# Notebook: a nanobody against a HicB-like antitoxin domain

The target is the HicB-like antitoxin of toxin-antitoxin system domain-containing protein from Cyanophyceae.

Target sequence: MNCQYSILIQWSNEDQKYIVSLPEFGPYAHTHGNSYEEALKNGQEVLELLIEDYQARNKPLPKPSNLKVTVEV

Starting nanobody, numbered sequentially like the target: QVQLVESGGGLVQAGGSLRLACIASGRTSLLAAMAWFRQAPGKEREFVAAIVLSDGNTYYGESVKGRFTISRDNAKNTVYLQMNRLKPEDTAVYFCAAALSDRGYVPILDAYFFWGQGTQVTVSS

Co-folded model of the target and the binder:
């Protein structure tokens, strides 16, 4: 399955690590890493796992988000 | 893939005990918490107990606190639910579940992405 989902990587001062969010999969789809590279790798692995799980349970996958145009400020 | 397989359910007299087990297999290194939920006929799934895999902290629903104990065996990727002083109202299908995050969502049903098929526990009077 081709991956067109968002991966958001944000530094957390509280955790002293990068927190990874997968927003199309809701507020509880997270992982983390100690570097950008580790965080991205872990995020991609979680995406694969979630897609495999949804497909195994015949659960419809969420639609990927489109890029939004930034409103000029 | 993550697979969760429950065992240990059955028929037991009120006041008795049962021990449920949940074996996790596959890409289990991504999991942050494991939990038990239960569903009685005609009711919503109810949180029973959870354990955070990184630190071993445990959480219990009010109806089972003091009677049930969740634990784990790191060597076998297995989580147990020891159920003591069972009551007829404990009768339900018990589901093992796993979450990707332990960030304060432990008792919330929607935080659990991976589920077992369930094991029936029946407590007779």
């Amino acid at each position: 399955m081709n991956c067109q989902y968002s991966i958001l990587i944000q530094w957390s001062n509280e955790d002293q690590k990068y927190i990874v969010s997968l927003p199309e999969f809701g507020p509880y789809a997270h992982t983390h890493g100690n570097s950008y590279e580790e965080a991205l790798k872990n995020g991609q692995e979680v995406l694969e796992l979630l897609i495999e799980d949804y497909q195994a349970r015949n659960k419809p996958l969420p639609k990927p988000s489109n890029l939004k145009v930034t409103v000029e400020v | 893939q993550v697979q969760l397989v429950e065992s240990g359910g059955g028929l037991v007299q009120a006041g008795g005990s049962l021990r449920l087990a949940c074996i996790a297999s596959g890409r289990t290194s991504l999991l942050a918490a494991m939990a038990w939920f239960r569903q009685a006929p005609g009711k919503e799934r109810e949180f029973v107990a959870a354990i955070v895999l990184s630190d071993g902290n445990t959480y219990y629903g009010e109806s089972v606190k003091g009677r049930f104990t969740i634990s784990r065996d790191n060597a076998k990727n297995t989580v147990y639910l020891q159920m003591n002083r069972l009551k007829p109202e404990d009768t339900a299908v018990y589901f093992c579940a796993a979450a990707l995050s332990d960030r304060g969502y432990v008792p919330i049903l929607d935080a659990y992405f991976f589920w077992g098929q369930g094991t029936q526990v029946t407590v007779s009077s």

Every structure and every verdict on binding below was computed; none has been tested in the laboratory.

## CDR1 and CDR3 over the target's helix

The first mutant carried two edits, L30E in CDR1 and F113I in CDR3. In the starting design, L30 packed against the target's E45, V46 and L49, and F113 lay on its Y28, A29 and L50. Under L30E and F113I, the interface with the target was predicted to become much weaker, and the starting nanobody remained the working design. Neither new side chain could be placed reliably, so there were no new contacts to read. One likely contributor is that E30 brought negative charge towards the target's acidic E45.

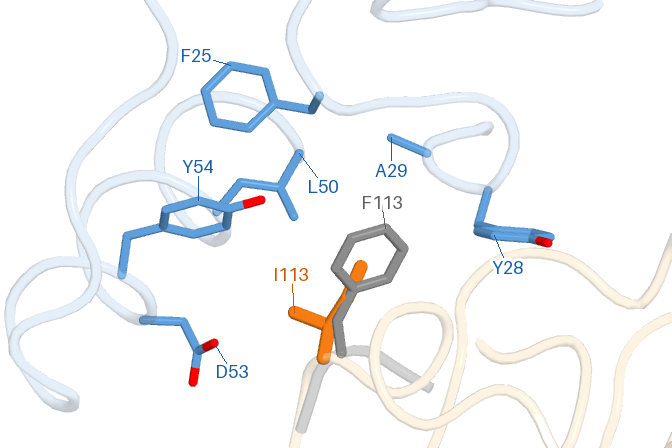
F113I with the target's F25, Y28, A29, L50, D53 and Y54; the old side chain is gray, the new one orange and the target's residues blue. The close-ups each come from a single predicted structure, whose polar contacts are dashed; only those that persist from model to model count as bonds in the text.

The next mutant paired L100Y with S101E, both in CDR3. L100 had packed on the target's V46 and L50, and S101 on its H30. As for L100Y and S101E, the binder was predicted to end up binding worse, and neither edit was kept. The model gave no dependable position for either residue. Tyrosine is larger and more polar than leucine, which may have suited the greasy V46 and L50 poorly, but the pair leaves the blame unassigned.

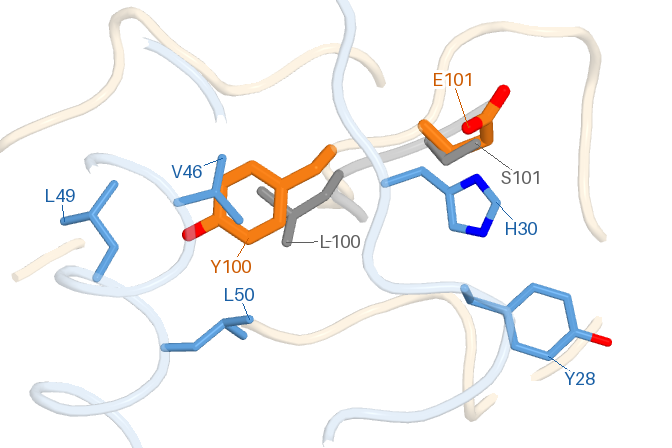
L100Y and S101E, with the target's Y28, H30, V46, L49 and L50.

A third mutant joined L30F in CDR1 to A111F in CDR3. L30 had touched the target's E45, V46 and L49; A111 had rested on its Y28. Bearing the L30F and A111F substitutions, the binder was predicted to bind the target more strongly, and both edits were carried forward. F30 now packed on the target's N42, E45 and V46, and F111 kept to Y28. The binder's R103 gained a hydrogen bond to S12, while its Y105 let go of Y28. The larger aromatic side chains probably offered more surface for packing, though the two edits were not separated.

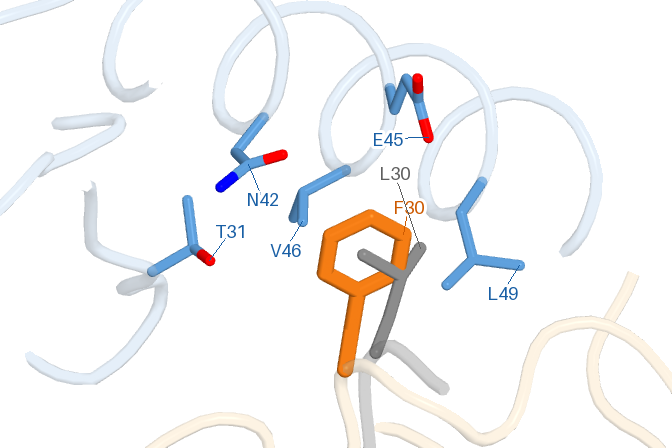
L30F, with the target's T31, N42, E45, V46 and L49.

## The arginines and position 101

Two arginines were replaced next: R27Y in CDR1 and R103M in CDR3. R27 had formed a salt bridge with the target's E48 and packed on L49; R103 had a salt bridge with D15, a hydrogen bond to S12 and packing on I19. With R27Y and R103M, the hold of the binder on the target was predicted to loosen, and the working design kept its arginines. Y27 still packed on L49 and formed a hydrogen bond to E45, while M103 moved to Y28. Both salt bridges were gone, a plausible reason for the loss on so acidic a surface.

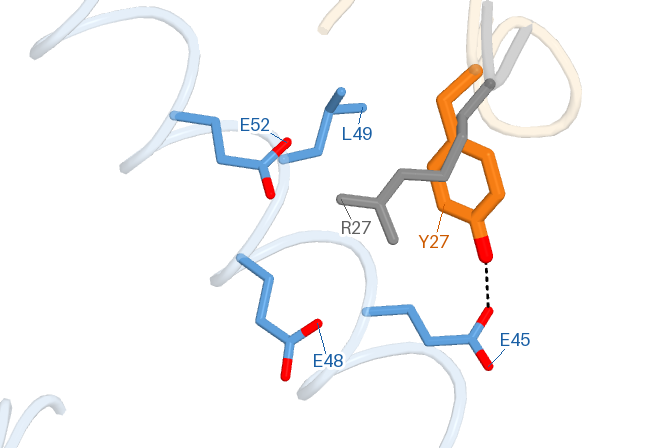
R27Y, with the target's E45, E48, L49 and E52.

The following mutant held S101D and D110E, both in CDR3. S101 had packed on the target's H30, and D110 had only grazed its Y28. Under S101D and D110E, the interface with the target was predicted to become neither stronger nor weaker, and the working design was left alone. D101 kept the packing on H30 and added a hydrogen bond to it, and E110 still just brushed Y28. Elsewhere, R103 lost its hydrogen bond to S12, so gain and loss may have cancelled.

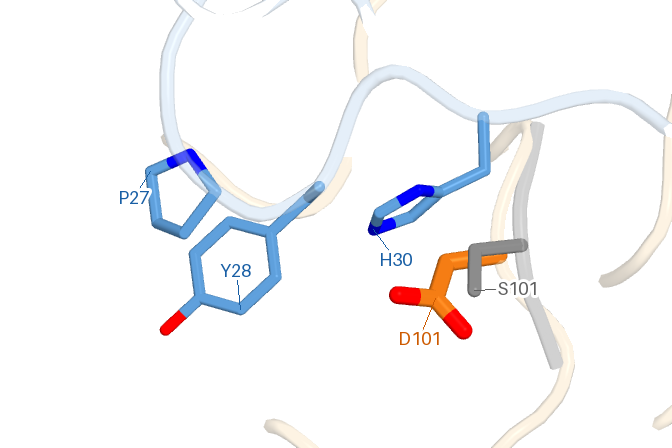
S101D, with the target's P27, Y28 and H30.

Position 101 changed again, as S101T, together with M34T in CDR1. M34 had no steady contact with the target; S101 packed on H30. As for M34T and S101T, the binder was predicted to end up binding better, and both edits entered the working design. T101 reached Y28 as well as H30, while T34 still touched nothing steadily and R103 again lost its bond to S12. The extra methyl group of threonine may have helped, but any share owed to M34T cannot be read from the contacts.

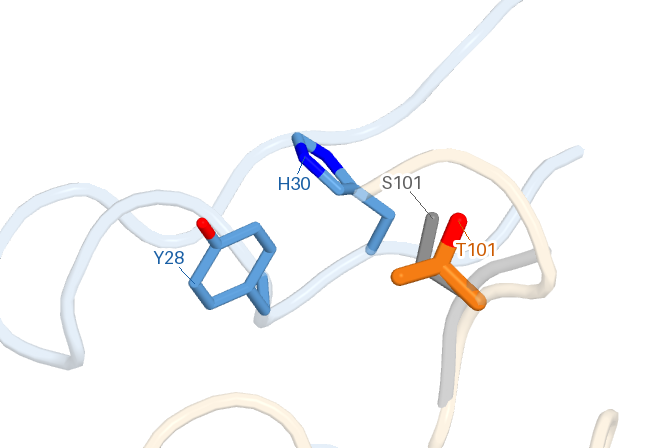
S101T, with the target's Y28 and H30.

## Along CDR3

Two larger aromatic side chains came next, L100F and F111W. L100 sat on the target's V46 and L50, and F111 on its Y28. Bearing the L100F and F111W substitutions, the binder was predicted to bind the target much less strongly, and both were dropped. No trustworthy placement emerged for either ring. Added bulk may have been hard to fit at one position or both.

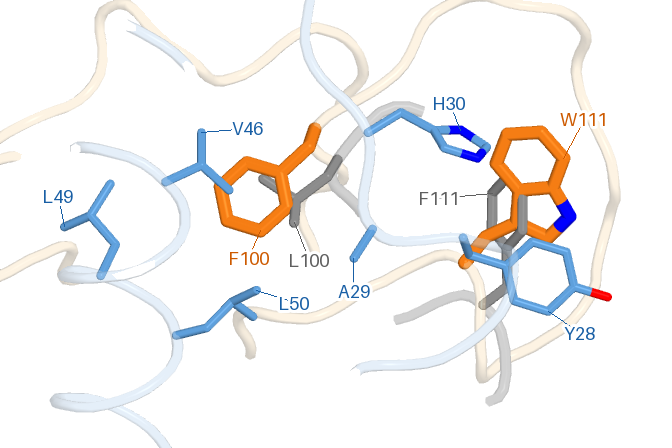
L100F and F111W, with the target's Y28, A29, H30, V46, L49 and L50.

Another mutant combined T101L with F114Y. T101 had packed on the target's Y28 and H30, and F114 on its L49 and D53. With T101L and F114Y, the hold of the binder on the target was predicted to loosen greatly, so the working design stood. The new side chains had no dependable positions, and the contacts do not show which edit did the harm.

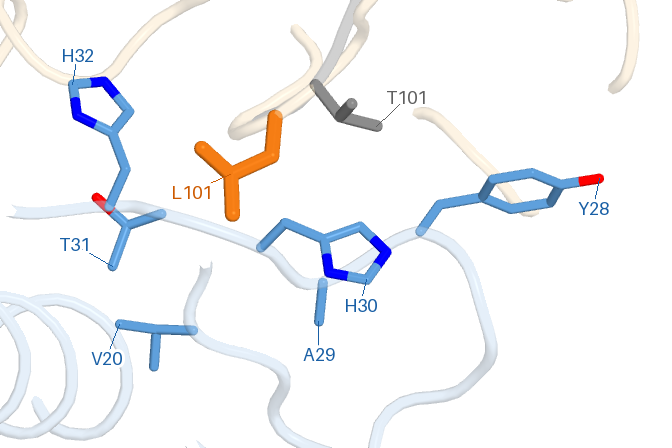
T101L laid onto the earlier design's pose, with the target's V20, Y28, A29, H30, T31 and H32.

D110E then returned, this time beside F111L. In the working design D110 made only slight contact with the target's Y28, and F111 packed on the same tyrosine. Under D110E and F111L, the interface with the target was predicted to become neither stronger nor weaker, and neither edit was adopted. E110 and L111 both packed on Y28, so the contact there was preserved, which fits the flat result.

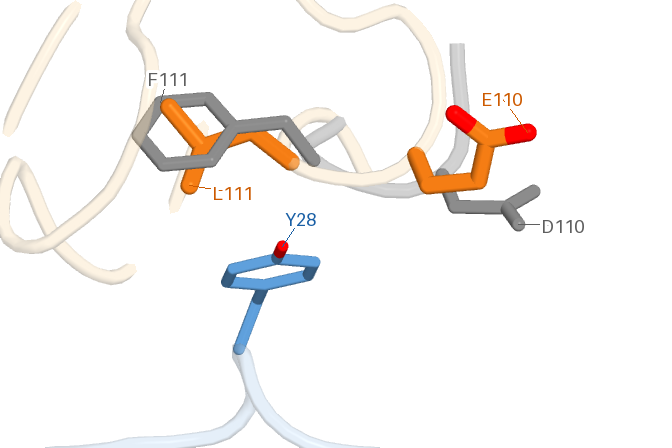
F111L and D110E, with the target's Y28.

The next mutant carried T101V and F111A. T101 touched the target's Y28 and H30, and F111 its Y28. As for T101V and F111A, the binder was predicted to end up binding about as well as before, and the working design did not change. V101 held on to both of its neighbors, and even the small A111 still packed on Y28. In this pairing, neither threonine's hydroxyl nor the ring at 111 appeared essential.

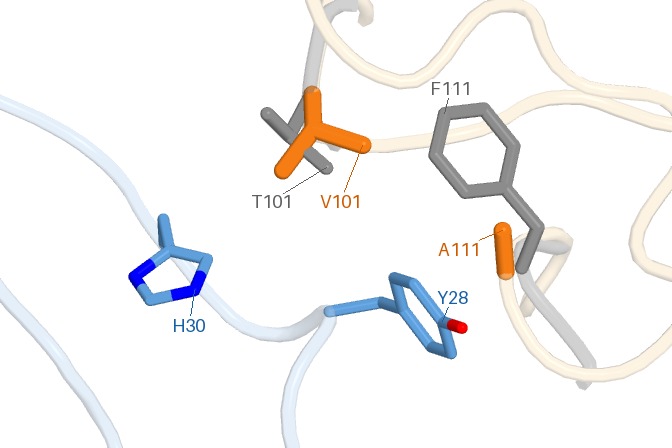
T101V and F111A, with the target's Y28 and H30.

R103L and D110H were tried together. R103 had salt bridges with the target's E14 and D15, while D110 barely met its Y28. Bearing the R103L and D110H substitutions, the binder was predicted to bind the target far less strongly, and R103 and D110 were retained. Neither replacement had a reliable pose. Leucine carries no charge to answer E14 and D15, a likely part of the loss, though D110H may have contributed.

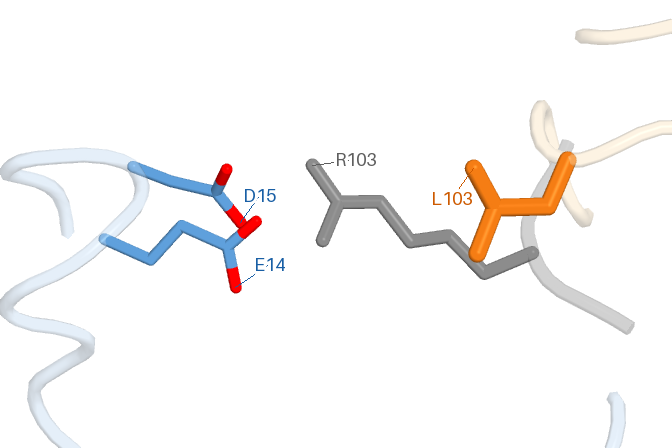
R103L laid onto the earlier design's pose, with the target's E14 and D15.

A subtler change at position 100, L100I, was joined by G104P. L100 packed on the target's V46 and L50; G104 lightly touched its Y28. With L100I and G104P, the hold of the binder on the target was predicted to loosen greatly, and both edits were set aside. I100 packed on A29 instead of V46 and L50, P104 had no steady contact, and the binder's V106 picked up Y28. Proline is rigid and may have disturbed the loop, so the shift at 100 need not be isoleucine's doing alone.

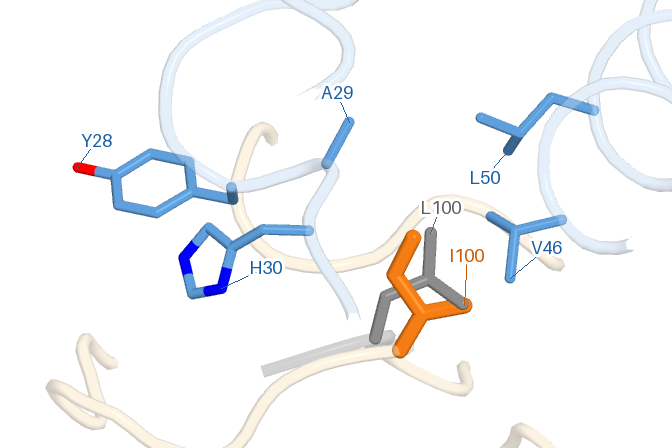
L100I, with the target's Y28, A29, H30, V46 and L50.

The following mutant bore D110T and F111H. D110 had its faint contact with the target's Y28, and F111 packed there. Under D110T and F111H, the interface with the target was predicted to become weaker, and the working design was unchanged. T110 and H111 made the same kinds of contact with Y28 as before, so the contacts do not explain the drop.

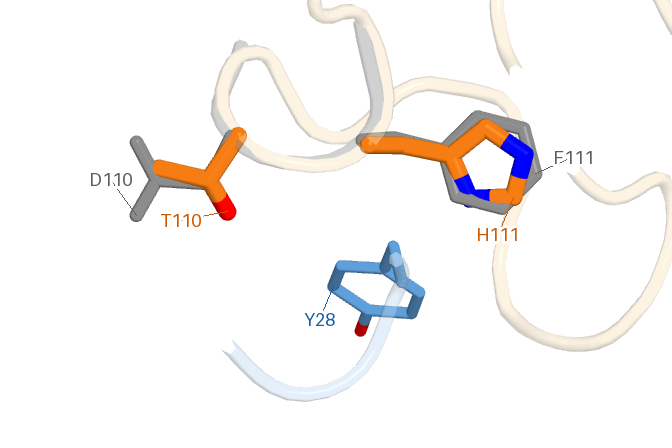
F111H and D110T, with the target's Y28.

## CDR1, CDR2 and the ends of CDR3

Attention returned to CDR1 with F30R, alongside F111M. F30 packed on the target's N42, E45, V46 and L49, and F111 on its Y28. As for F30R and F111M, the binder was predicted to end up binding worse, and F30 and F111 stayed. R30 gained a salt bridge with E45 and a hydrogen bond to T31 but lost L49; M111 kept Y28, and R103 added packing on I19. The new charge pairing perhaps did not repay the lost aromatic packing.

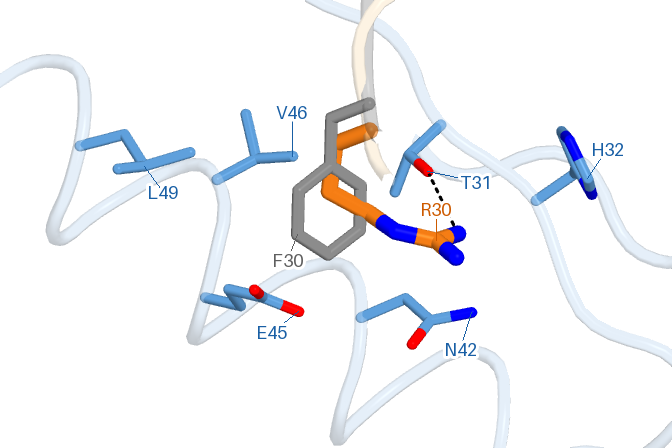
F30R, with the target's T31, H32, N42, E45, V46 and L49.

T101V appeared again, now with D110L. T101 packed on the target's Y28 and H30, and D110 only skimmed Y28. Bearing the T101V and D110L substitutions, the binder was predicted to bind the target far less strongly, and neither was kept. Both side chains lacked a dependable pose. Since T101V had been harmless beside F111A, suspicion falls on D110L, without proof.

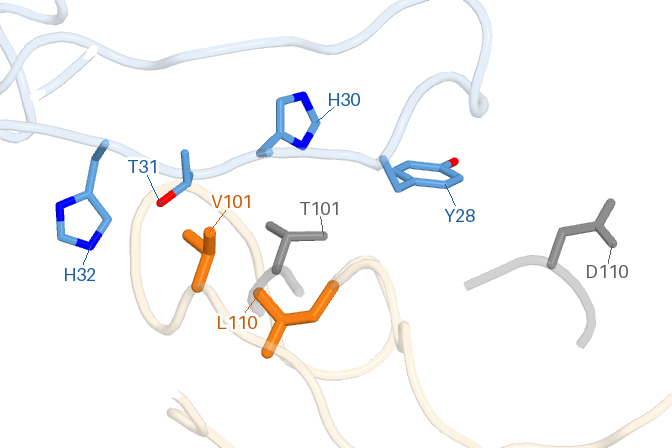
T101V and D110L, with the target's Y28, H30, T31 and H32.

The next mutant paired V52I in CDR2 with Y105D in CDR3. In the working design, neither V52 nor Y105 had a steady contact with the target. With V52I and Y105D, the hold of the binder on the target was predicted to tighten, and both edits were carried forward. I52 still made no steady contact and D105 only grazed Y28, so the contacts leave the gain unexplained.

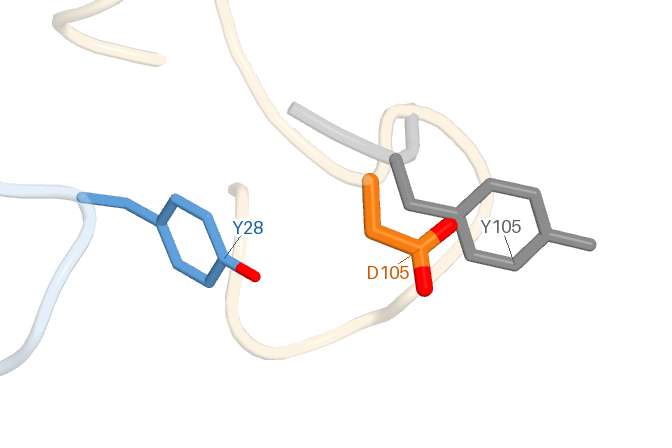
Y105D, with the target's Y28.

G104L and F114R followed. G104 had a marginal contact with the target's Y28, and F114 packed on its L49, L50 and D53. Under G104L and F114R, the interface with the target was predicted to become much weaker, and the working design held. Neither side chain was placed with confidence. Arginine could in principle pair with D53, but its charge is a poor match for two leucines.

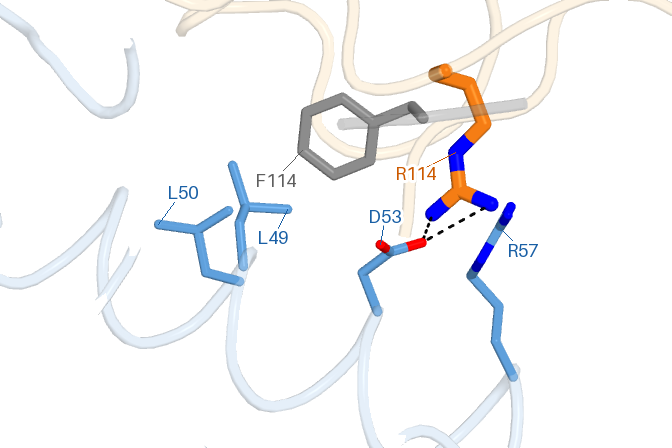
F114R, with the target's L49, L50, D53 and R57.

Another mutant brought F30I and L100R together. F30 lay on the target's N42, E45, V46 and L49, and L100 on its V46 and L50. As for F30I and L100R, the binder was predicted to end up binding much worse, and both were rejected. No reliable contacts could be read. A charged R100 facing V46 and L50 is a likely problem, though losing the ring at 30 may also have counted.

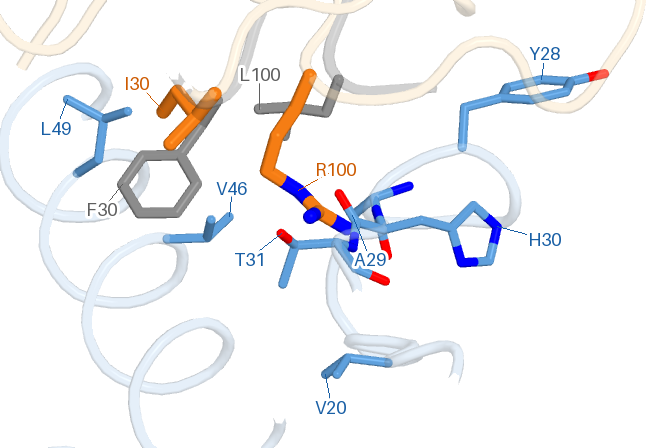
L100R and F30I laid onto the earlier design's pose, with the target's V20, Y28, A29, H30, T31, V46 and L49.

The last mutant carried F30K and F113Y. F30 packed on the target's N42, E45, V46 and L49; F113 packed on Y28, A29 and L50, and its backbone made a hydrogen bond to R57. Bearing the F30K and F113Y substitutions, the binder was predicted to bind the target less strongly, and the working design stood. K30 kept its packing and gained a salt bridge with E45 and a hydrogen bond to N42. Y113 added F25 and hydrogen bonds to the backbone of F25 and A29, but the bond to R57 was gone. More contacts did not mean a better prediction; the cost of placing polar groups in a greasy contact may be why.

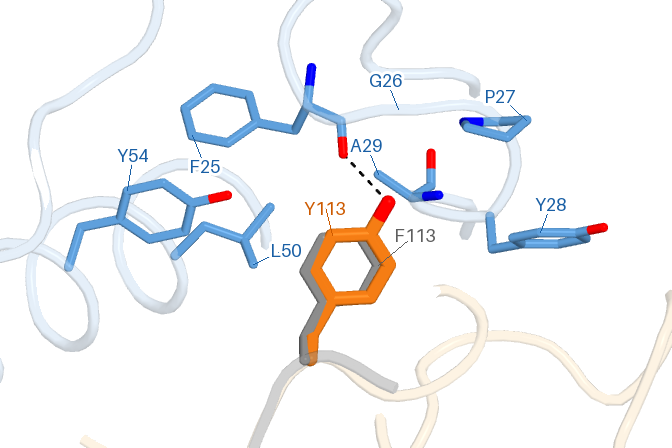
F113Y, with the target's F25, G26, P27, Y28, A29, L50 and Y54.

## The final design

The best design was the one reached with V52I and Y105D, which also carried L30F, A111F, M34T and S101T. It was predicted to bind far more strongly than the starting nanobody, with moderate confidence in its interface.

Final nanobody: QVQLVESGGGLVQAGGSLRLACIASGRTSFLAATAWFRQAPGKEREFVAAIILSDGNTYYGESVKGRFTISRDNAKNTVYLQMNRLKPEDTAVYFCAAALTDRGDVPILDFYFFWGQGTQVTVSS

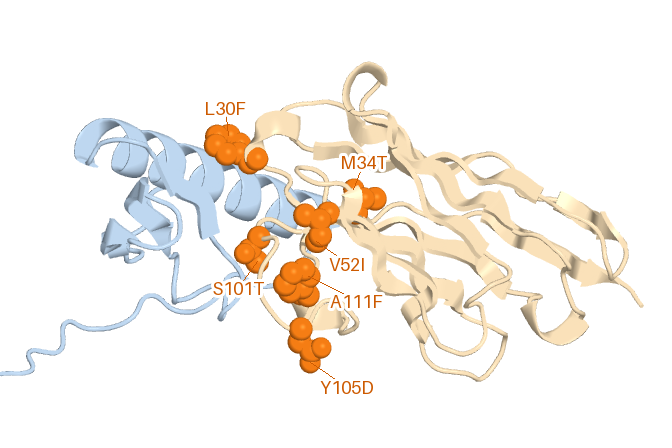
The whole final complex, with the target pale blue, the binder pale orange and the side chains that differ from the start shown as orange spheres.

## What this target wants from a binder

The predictions favor a greasy center with positive charge around it. L100, on the target's V46 and L50, is best left as leucine: tyrosine, phenylalanine, isoleucine and arginine all came out worse, though always with a partner edit. F113 and F114, over Y28, A29, L49, L50 and D53, also look best as phenylalanine, with the same caution.

At position 30, phenylalanine is favored against N42, E45, V46 and L49. Lysine and arginine found E45 yet still accompanied weaker predictions, and glutamate and isoleucine accompanied much weaker ones.

R27 and R103 answer the target's acidic residues, E45 and E48 for the first, E14 and D15 for the second. Keeping both positive charges is the safer choice.

Position 101, beside Y28 and H30, suits a small side chain such as threonine; valine was tolerated in one pairing, and aspartate in place of serine was neutral. Position 111 needs only some contact with Y28, since leucine and alanine matched phenylalanine in their pairings. At 110, glutamate substituted freely for aspartate, whereas leucine, histidine and threonine appeared only in weaker mutants.

What to avoid is charge against V46 and L50, loss of the arginines, and changes to G104, whose leucine and proline versions both fell in much weaker mutants. The gains that came with M34T, V52I and Y105D remain unexplained by contacts, and are worth testing one edit at a time.